Interviewer: What surface does this nanobody cover on its target, a DUF4440 domain-containing protein?

Designer: A patch of helices, strands and loops, where hydrophobic side chains lie among polar and charged ones.

Interviewer: The target sequence is: MSQTVQEFFDLSEAAWIAGDADAVAELYTADATVVTSGAALRSRAEIRQFFKTGFAGPLKGSAPLDRQESIRYAGADVAIVSSTSGIRMAGEPEVPADRIRRATWVLTREGDHWLAAAYHNSPA

The starting nanobody is: EVQLVESGGRLVRTGGSLRLSCAASGFISDILLTGWFRQAPGKEREVVAAIDFLLDIIWHADFVKGRFTISRDNAKNTVYLQMNSLKPEDTAVYYCAALGRSVRLSVDDGDYWGQGTQVTVSS

Predicted complex (target, then binder):
Amino acid sequence: MSQTVQEFFDLSEAAWIAGDADAVAELYTADATVVTSGAALRSRAEIRQFFKTGFAGPLKGSAPLDRQESIRYAGADVAIVSSTSGIRMAGEPEVPADRIRRATWVLTREGDHWLAAAYHNSPA
Amino acid sequence: EVQLVESGGRLVRTGGSLRLSCAASGFISDILLTGWFRQAPGKEREVVAAIDFLLDIIWHADFVKGRFTISRDNAKNTVYLQMNSLKPEDTAVYYCAALGRSVRLSVDDGDYWGQGTQVTVSS
């Protein structure tokens, strides 16, 4: 039974809420990119280290917001997802409007699992 | 390679203000997260404030909210800590730290630290 694209996002949310940087990183391909207006990560190893540091400090107790608005398949093994995204910091009732982002995910299917190959966001 | 140089620590009176600076050599795009930590004698090092360049998040610890503000000047490649309403319990060595991009990761990789700057707040 193959993992769905929705199950990828469920796993991503669970790993973040658990503060588990290894689990977060394993949802990305080895050479995955995460790009924002401020910086970029260029491998699973960089993603792991980033979240390890984040969960020990600024991201402790945070939760992700990712509301998928469309899923488009480019053949059997690639999904392109458009979402509204953000981070609810510890103690916040919701993600503030000025920290809402528009995101594109590129997921690739490897065996029975979807992994993120690329992630990009920009201000909404 | 990222190198961090702190400045600005000194003796100030209770209620006073002070600005710490942290100059980074290297491109700001090579720093993913930067922050200020402090360590008082006999206490563990604790995070005071941070800027996350990937997520565009500015964070302050609860014990300094409303009094301290972290900021950056991209043109000078410098991160600041503005410290207002200082209290004797703010006395500590303040360290600038960064998580940079590195392809050679080990248990010690990803962290860069300045030498520390002493802040002393008198009664």
């Amino acid at each position: 039974m193959s993992q769905t694209v929705q199950e990828f996002f469920d796993l991503s949310e669970a790993a973040w809420i658990a503060g588990d940087a290894d689990a977060v990183a394993e949802l990305y391909t080895a050479d995955a990119t995460v790009v924002t207006s401020g910086a970029a990560l260029r491998s699973r190893a960089e993603i792991r280290q980033f979240f390890k540091t984040g969960f020990a400090g600024p991201l402790k107790g945070s939760a992700p917001l990712d509301r998928q608005e469309s899923i488009r398949y480019a053949g059997a093994d690639v999904a392109i997802v458009s979402s509204t995204s953000g981070i609810r910091m510890a103690g916040e009732p919701e993600v503030p409007a000025d920290r809402i982002r528009r995101a594109t995910w590129v997921l690739t299917r490897e065996g029975d699992h979807w992994l993120a190959a690329a992630y990009h966001n920009s201000p909404a | 390679e990222v190198q961090l140089v702190e400045s600005g620590g000194r003796l100030v009176r209770t209620g006073g203000s002070l600005r710490l600076s942290c100059a980074a050599s290297g491109f700001i795009s090579d720093i993913l997260l930067t922050g200020w930590f402090r360590q008082a004698p006999g206490k563990e090092r604790e995070v005071v404030a941070a800027i996350d360049f990937l997520l565009d998040i500015i964070w302050h610890a609860d014990f300094v909210k409303g009094r301290f503000t972290i900021s950056r000047d991209n043109a000078k490649n410098t991160v600041y800590l503005q410290m207002n309403s200082l209290k004797p319990e703010d006395t500590a060595v303040y360290y600038c730290a960064a998580l940079g991009r590195s392809v050679r990761l080990s248990v010690d990789d990803g962290d860069y630290w300045g030498q520390g700057t002493q802040v002393t707040v008198s009664s």

How should we read the comparisons?

Designer: All structures and binding outcomes here are computed, not measured. Each round makes replacements in the best nanobody so far, the parent sequence, and is compared with it. Numbering runs sequentially along each chain, without an antibody scheme.

Interviewer: How would D52→N, I57→A and L105→I change engagement? In CDR2, D52 rests on target F50 and I57 on target I87 and M89; CDR3's L105 grazes target A45.

Designer: They greatly weaken predicted engagement, so the parent sequence stays. No reliable pose emerges. Alanine may be too short to cover I57's hydrophobic patch, though the replacements aren't separated.

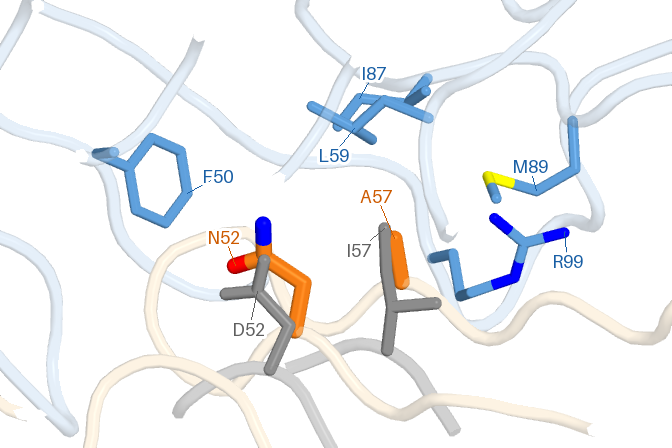
Binder I57→A and D52→N near target F50, I87 and M89, with old side chains gray, new ones orange and target residues blue. Only one of the repeated predictions is pictured each time, with dashes for its possible hydrogen bonds; the text goes by what most predictions agree on, which may be fewer bonds.

Interviewer: What's the binding outcome of F53→S with I57→V? F53, in CDR2, skims target T36, G38 and A39, while I57 covers target I87 and M89.

Designer: A predicted reduction, and neither is kept. The placement is uncertain, but both remove hydrophobic surface from CDR2, which may loosen its fit.

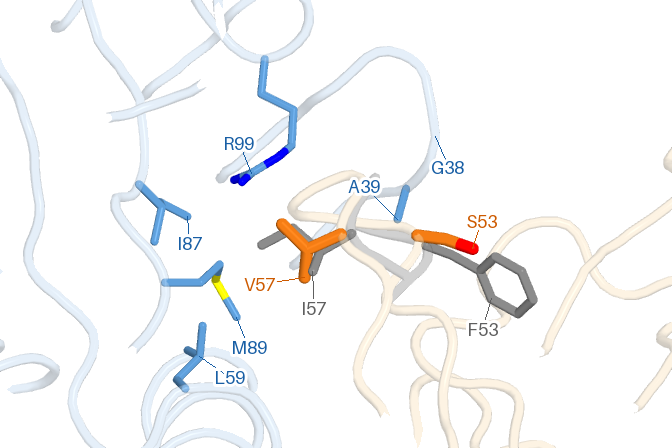
Binder I57→V and F53→S with target G38, A39, I87 and M89.

Interviewer: Would F53→V, L54→F and I57→K keep, gain or lose binding? F53 and I57 sit as before. L54 lies against target T36, A39, A40, L41 and F50, with a backbone hydrogen bond to that threonine.

Designer: Likely to lose a great deal, so they're dropped. Without a dependable pose, I can only suspect that phenylalanine crowds leucine's niche or that lysine's charge suits the hydrophobic patch poorly.

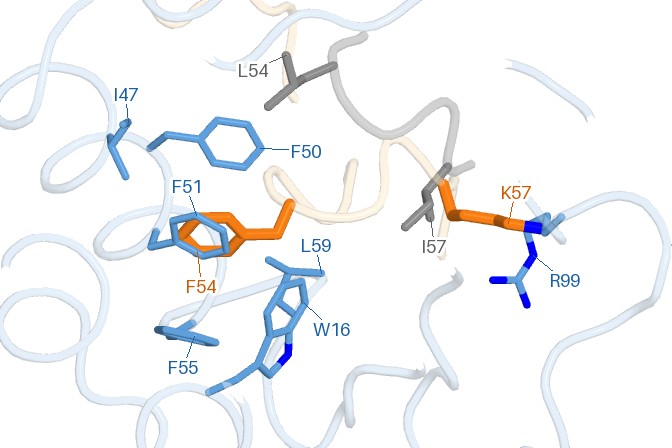
Binder L54→F and I57→K, laid onto the parent's pose, with target W16, F50, L59 and R99.

Interviewer: How would L33→F, W59→Y and L99→I change engagement? CDR1's L33 brushes target T53 and P58, CDR2's W59 leans on that proline, and CDR3's L99 on that threonine.

Designer: Predicted engagement is about unchanged, and the parent sequence stays. F33 reaches target F50, Y59 still offers a ring to target P58, and I99 loses steady contact. The gain and loss may cancel.

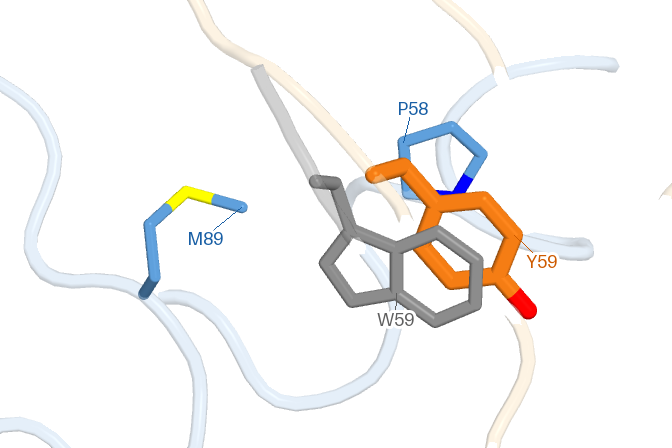
Binder W59→Y beside target P58 and M89.

Interviewer: What's the outcome of L54→E and L99→K? L54 nestles by target L41 and F50, and L99 meets target T53.

Designer: A large predicted reduction in binding; both are discarded. The complex is too uncertain to read, but burying charges in place of leucines would probably be costly, since charged groups must shed water.

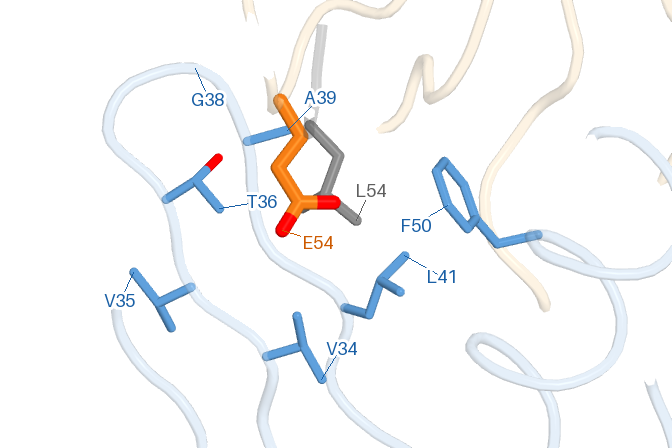
Binder L54→E, overlaid on the parent's pose, among target T36, A39, L41 and F50.

Interviewer: Is binding expected to hold, rise or fall with L54→F, R101→F and S102→R? L54 occupies that same niche. In CDR3, binder R101 forms a salt bridge with target E46 and hydrogen-bonds to target A40's backbone, near the like-charged target R42. S102 grazes target E46.

Designer: Likely to fall, so the parent sequence stands. No trustworthy pose results. Phenylalanine cannot reproduce arginine's polar bonds, and crowding at 54 is again possible.

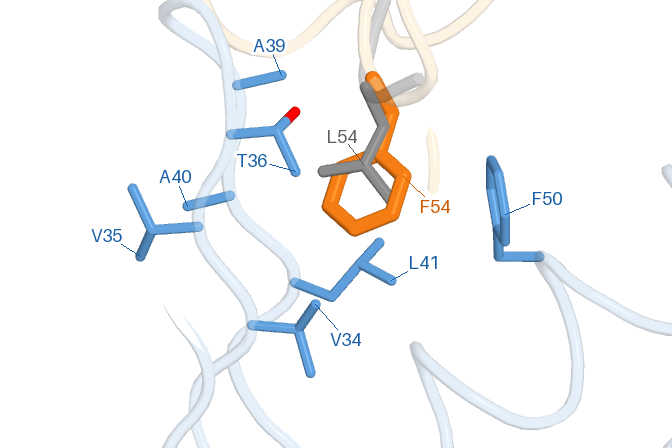
Binder L54→F among target T36, A39, A40, L41 and F50.

Interviewer: How would L99→G and G110→A affect engagement? Within CDR3, L99 touches target T53, while G110 has no stable partner.

Designer: They sharply weaken modelled engagement and are left behind. The new contacts can't be assigned. Glycine removes the side chain at 99 and might make the loop floppier, but alanine at 110 could also disturb it.

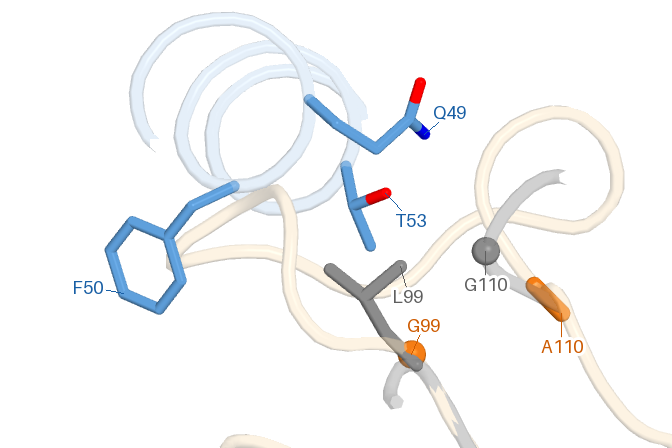
Binder L99→G and G110→A, placed on the parent's pose, with target Q49, F50 and T53.

Interviewer: What's the binding outcome of D52→I alone? The aspartate sits against target F50.

Designer: A large predicted improvement, and this becomes the parent sequence. I52 contacts target F50 and P58. Elsewhere, binder L33 settles on target T53, binder V47 on target G57, and binder A50 on target P58. Exchanging a charge for a branched hydrocarbon beside an aromatic ring probably lets this face seat more closely.

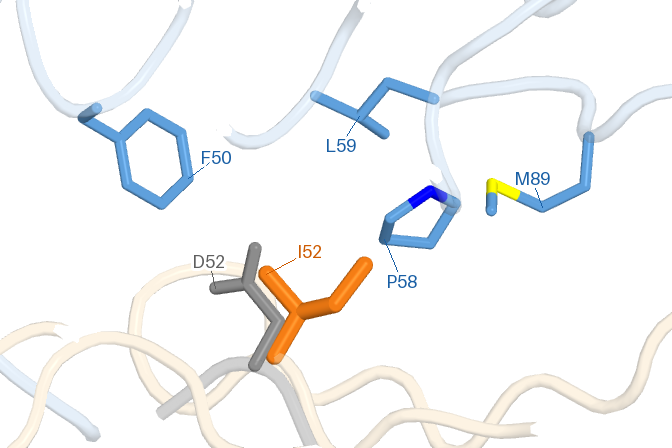
Binder D52→I with target F50, P58, L59 and M89.

Interviewer: Would F53→I, L55→F and V103→L keep, gain or lose binding? F53 skims the area around target G38, L55 meets target F50, L59 and I87, and CDR3's V103 makes no lasting contact.

Designer: Likely to gain, and all three carry forward. I53 rests on target G38, F55 meets target W16, F50 and I87, and L103 remains unengaged. Aromatic packing by F55 is a plausible contributor, though it isn't isolated.

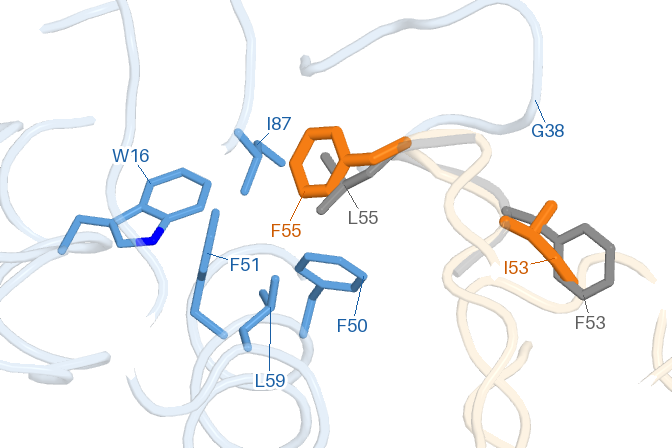
Binder L55→F and F53→I with target W16, G38, F50 and I87.

Interviewer: How would D30→K and D56→S change engagement? Both aspartates form salt bridges, CDR1's D30 with target R42 and CDR2's D56 with target R101.

Designer: They weaken it in the prediction, so the aspartates stay. K30 lies against target A39, and S56 only brushes target S37, R99 and R101. Losing negative partners for the target's arginines probably matters, although I can't apportion the cost.

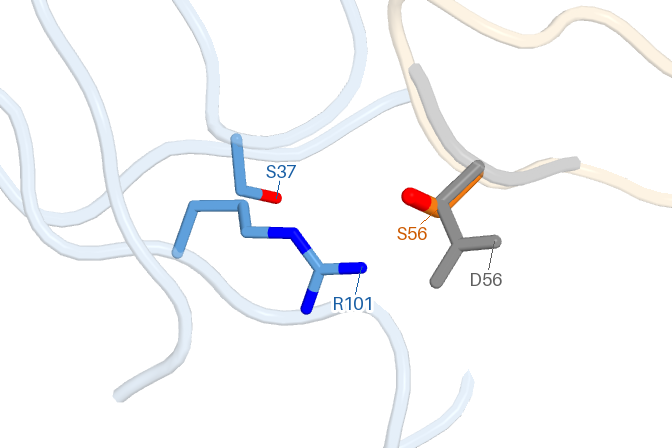
Binder D56→S near target S37 and R101.

Interviewer: What's the outcome of L105→S, G110→N and D111→L? None of these CDR3 residues consistently touches the target in the parent.

Designer: An improvement in predicted binding, and all three join the parent sequence. L111 grazes target Q49 and T53, S105 and N110 have no steady partners, and binder R101 now lies against target R42. The loop may sit differently, but these contacts explain little.

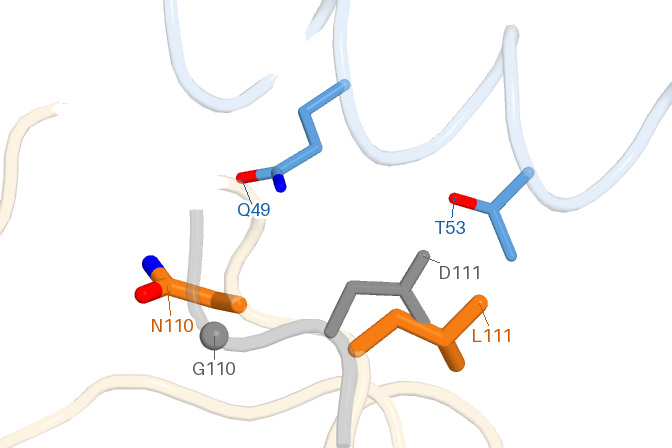
Binder D111→L and G110→N with target Q49 and T53.

Interviewer: Should T34→I in CDR1 and V107→P in CDR3 keep, gain or lose binding? Neither old residue has a regular target contact.

Designer: Likely to gain, and both are retained. The new residues don't engage the target either, but binder L103 and N110 now reach target Q49. That suggests an indirect effect, perhaps proline restricting the loop or isoleucine supporting it from within.

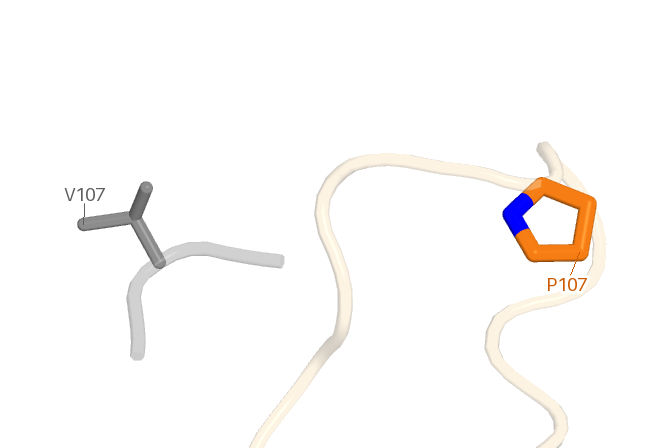
Binder V107→P, with the old binder laid onto the new pose and no target residue close enough to draw.

Interviewer: How would D109→N change engagement? This CDR3 aspartate lightly touches target Q49 and T53.

Designer: It leaves computed engagement about the same and isn't adopted. N109 has no persistent contact, so the charge here seems to matter little.

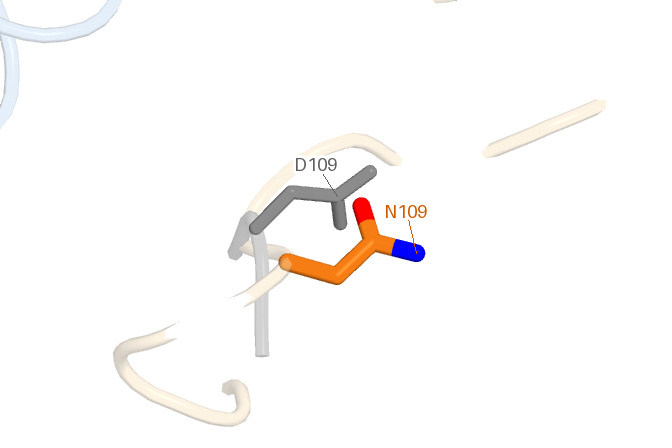
Binder D109→N, with no target residue near enough to show.

Interviewer: What's the binding outcome of I52→R and I57→T? I52 now contacts target F50, P58 and L59, and I57 contacts target I87, M89 and R99.

Designer: A steep predicted reduction, so both isoleucines remain. No convincing pose appears. Returning a charge to 52 plausibly spoils the hydrophobic fit, while threonine offers less nonpolar surface at 57.

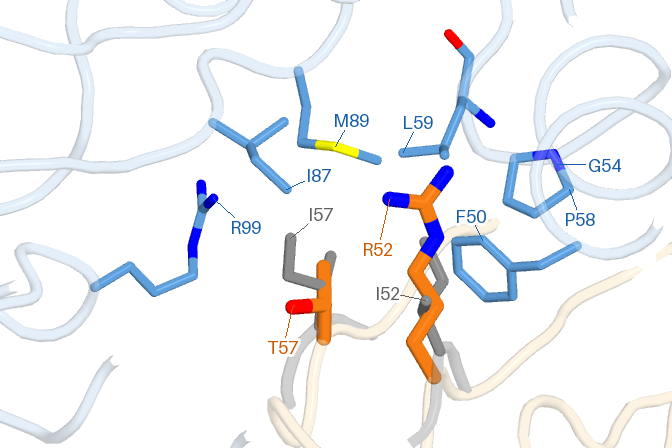
Binder I52→R and I57→T, superimposed on the parent's pose, with target F50, P58, I87 and M89.

Interviewer: Would L32→Y keep, gain or lose binding? This CDR1 leucine rests on target L41 and F50.

Designer: Likely to keep it, and the parent sequence is unchanged. Y32 retains those partners, adds target A40 and hydrogen-bonds to target E46. Binder L54 gains target V34, and binder R101 bonds to target A40's backbone. However, binder L103 and N110 leave target Q49, which may offset the additions.

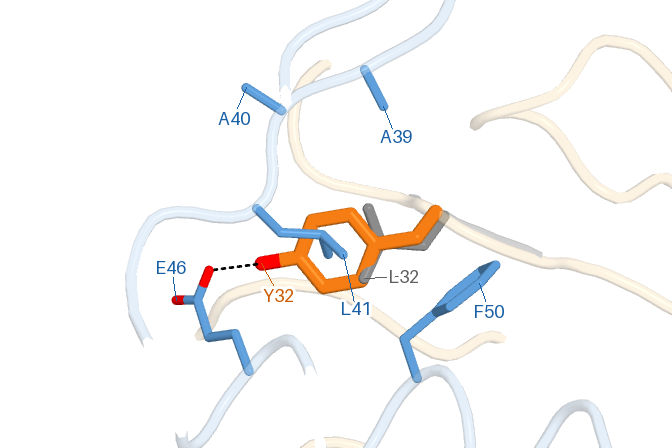
Binder L32→Y with target A40, L41, E46 and F50.

Interviewer: How would I57→G, L99→N and L111→Y change engagement? I57 covers target I87, M89 and R99, L99 meets target F50 and T53, and L111 skims that threonine.

Designer: They greatly weaken predicted engagement, and none is kept. G57 merely brushes target M89 and R99. N99 holds target T53 but loses target F50. Y111 settles on target T53, while binder L33, I52 and L54 gain target P58, M89 and V34, respectively. Those additions apparently can't repay the hydrophobic packing lost at 57 and 99.

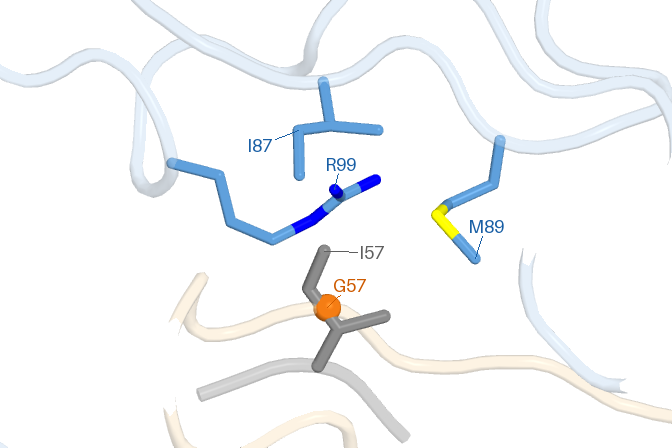
Binder I57→G beside target I87, M89 and R99.

Interviewer: Which design is best overall?

Designer: The one carrying T34→I, D52→I, F53→I, L55→F, V103→L, L105→S, V107→P, G110→N and D111→L. Its predicted binding is far better than the start's, and its interface is modelled with confidence.

Its sequence is: EVQLVESGGRLVRTGGSLRLSCAASGFISDILLIGWFRQAPGKEREVVAAIIILFDIIWHADFVKGRFTISRDNAKNTVYLQMNSLKPEDTAVYYCAALGRSLRSSPDDNLYWGQGTQVTVSS

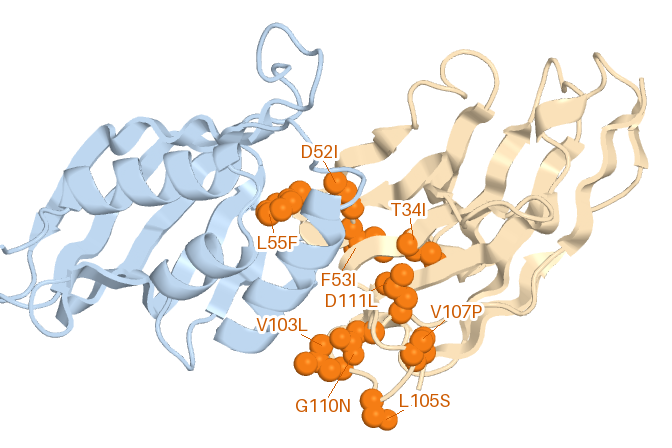
The whole final complex, with the target pale blue, the binder pale orange and side chains that differ from the start as orange spheres.

Interviewer: What does this target want from a binder?

Designer: The predictions favor a hydrophobic CDR2 gathered around target F50. The clearest evidence is isoleucine at binder 52, which brings a large gain alone. They also favor leucine at 54, beside target T36 and L41, and isoleucine at 57, over target I87 and M89. Every variant changing either fares worse, though always with other replacements present. Phenylalanine at 55, reaching target W16, and isoleucine at 53 are favored as part of a group.

Around that core, binder 32 accepts leucine or tyrosine, and 59 appears to accept tryptophan or tyrosine against target P58. Binder 99 seems to prefer an aliphatic side chain. In CDR3, the favored design keeps binder R101 near target E46 and brings binder L103 and N110 onto target Q49, apparently helped by residues outside the interface.

The predictions argue against charges at binder 52, 54, 57 and 99, a bulky ring at 54, and small or polar residues at 57 and 99. They also discourage replacing binder D30 and D56 together, although their salt bridges don't appear in the final interface.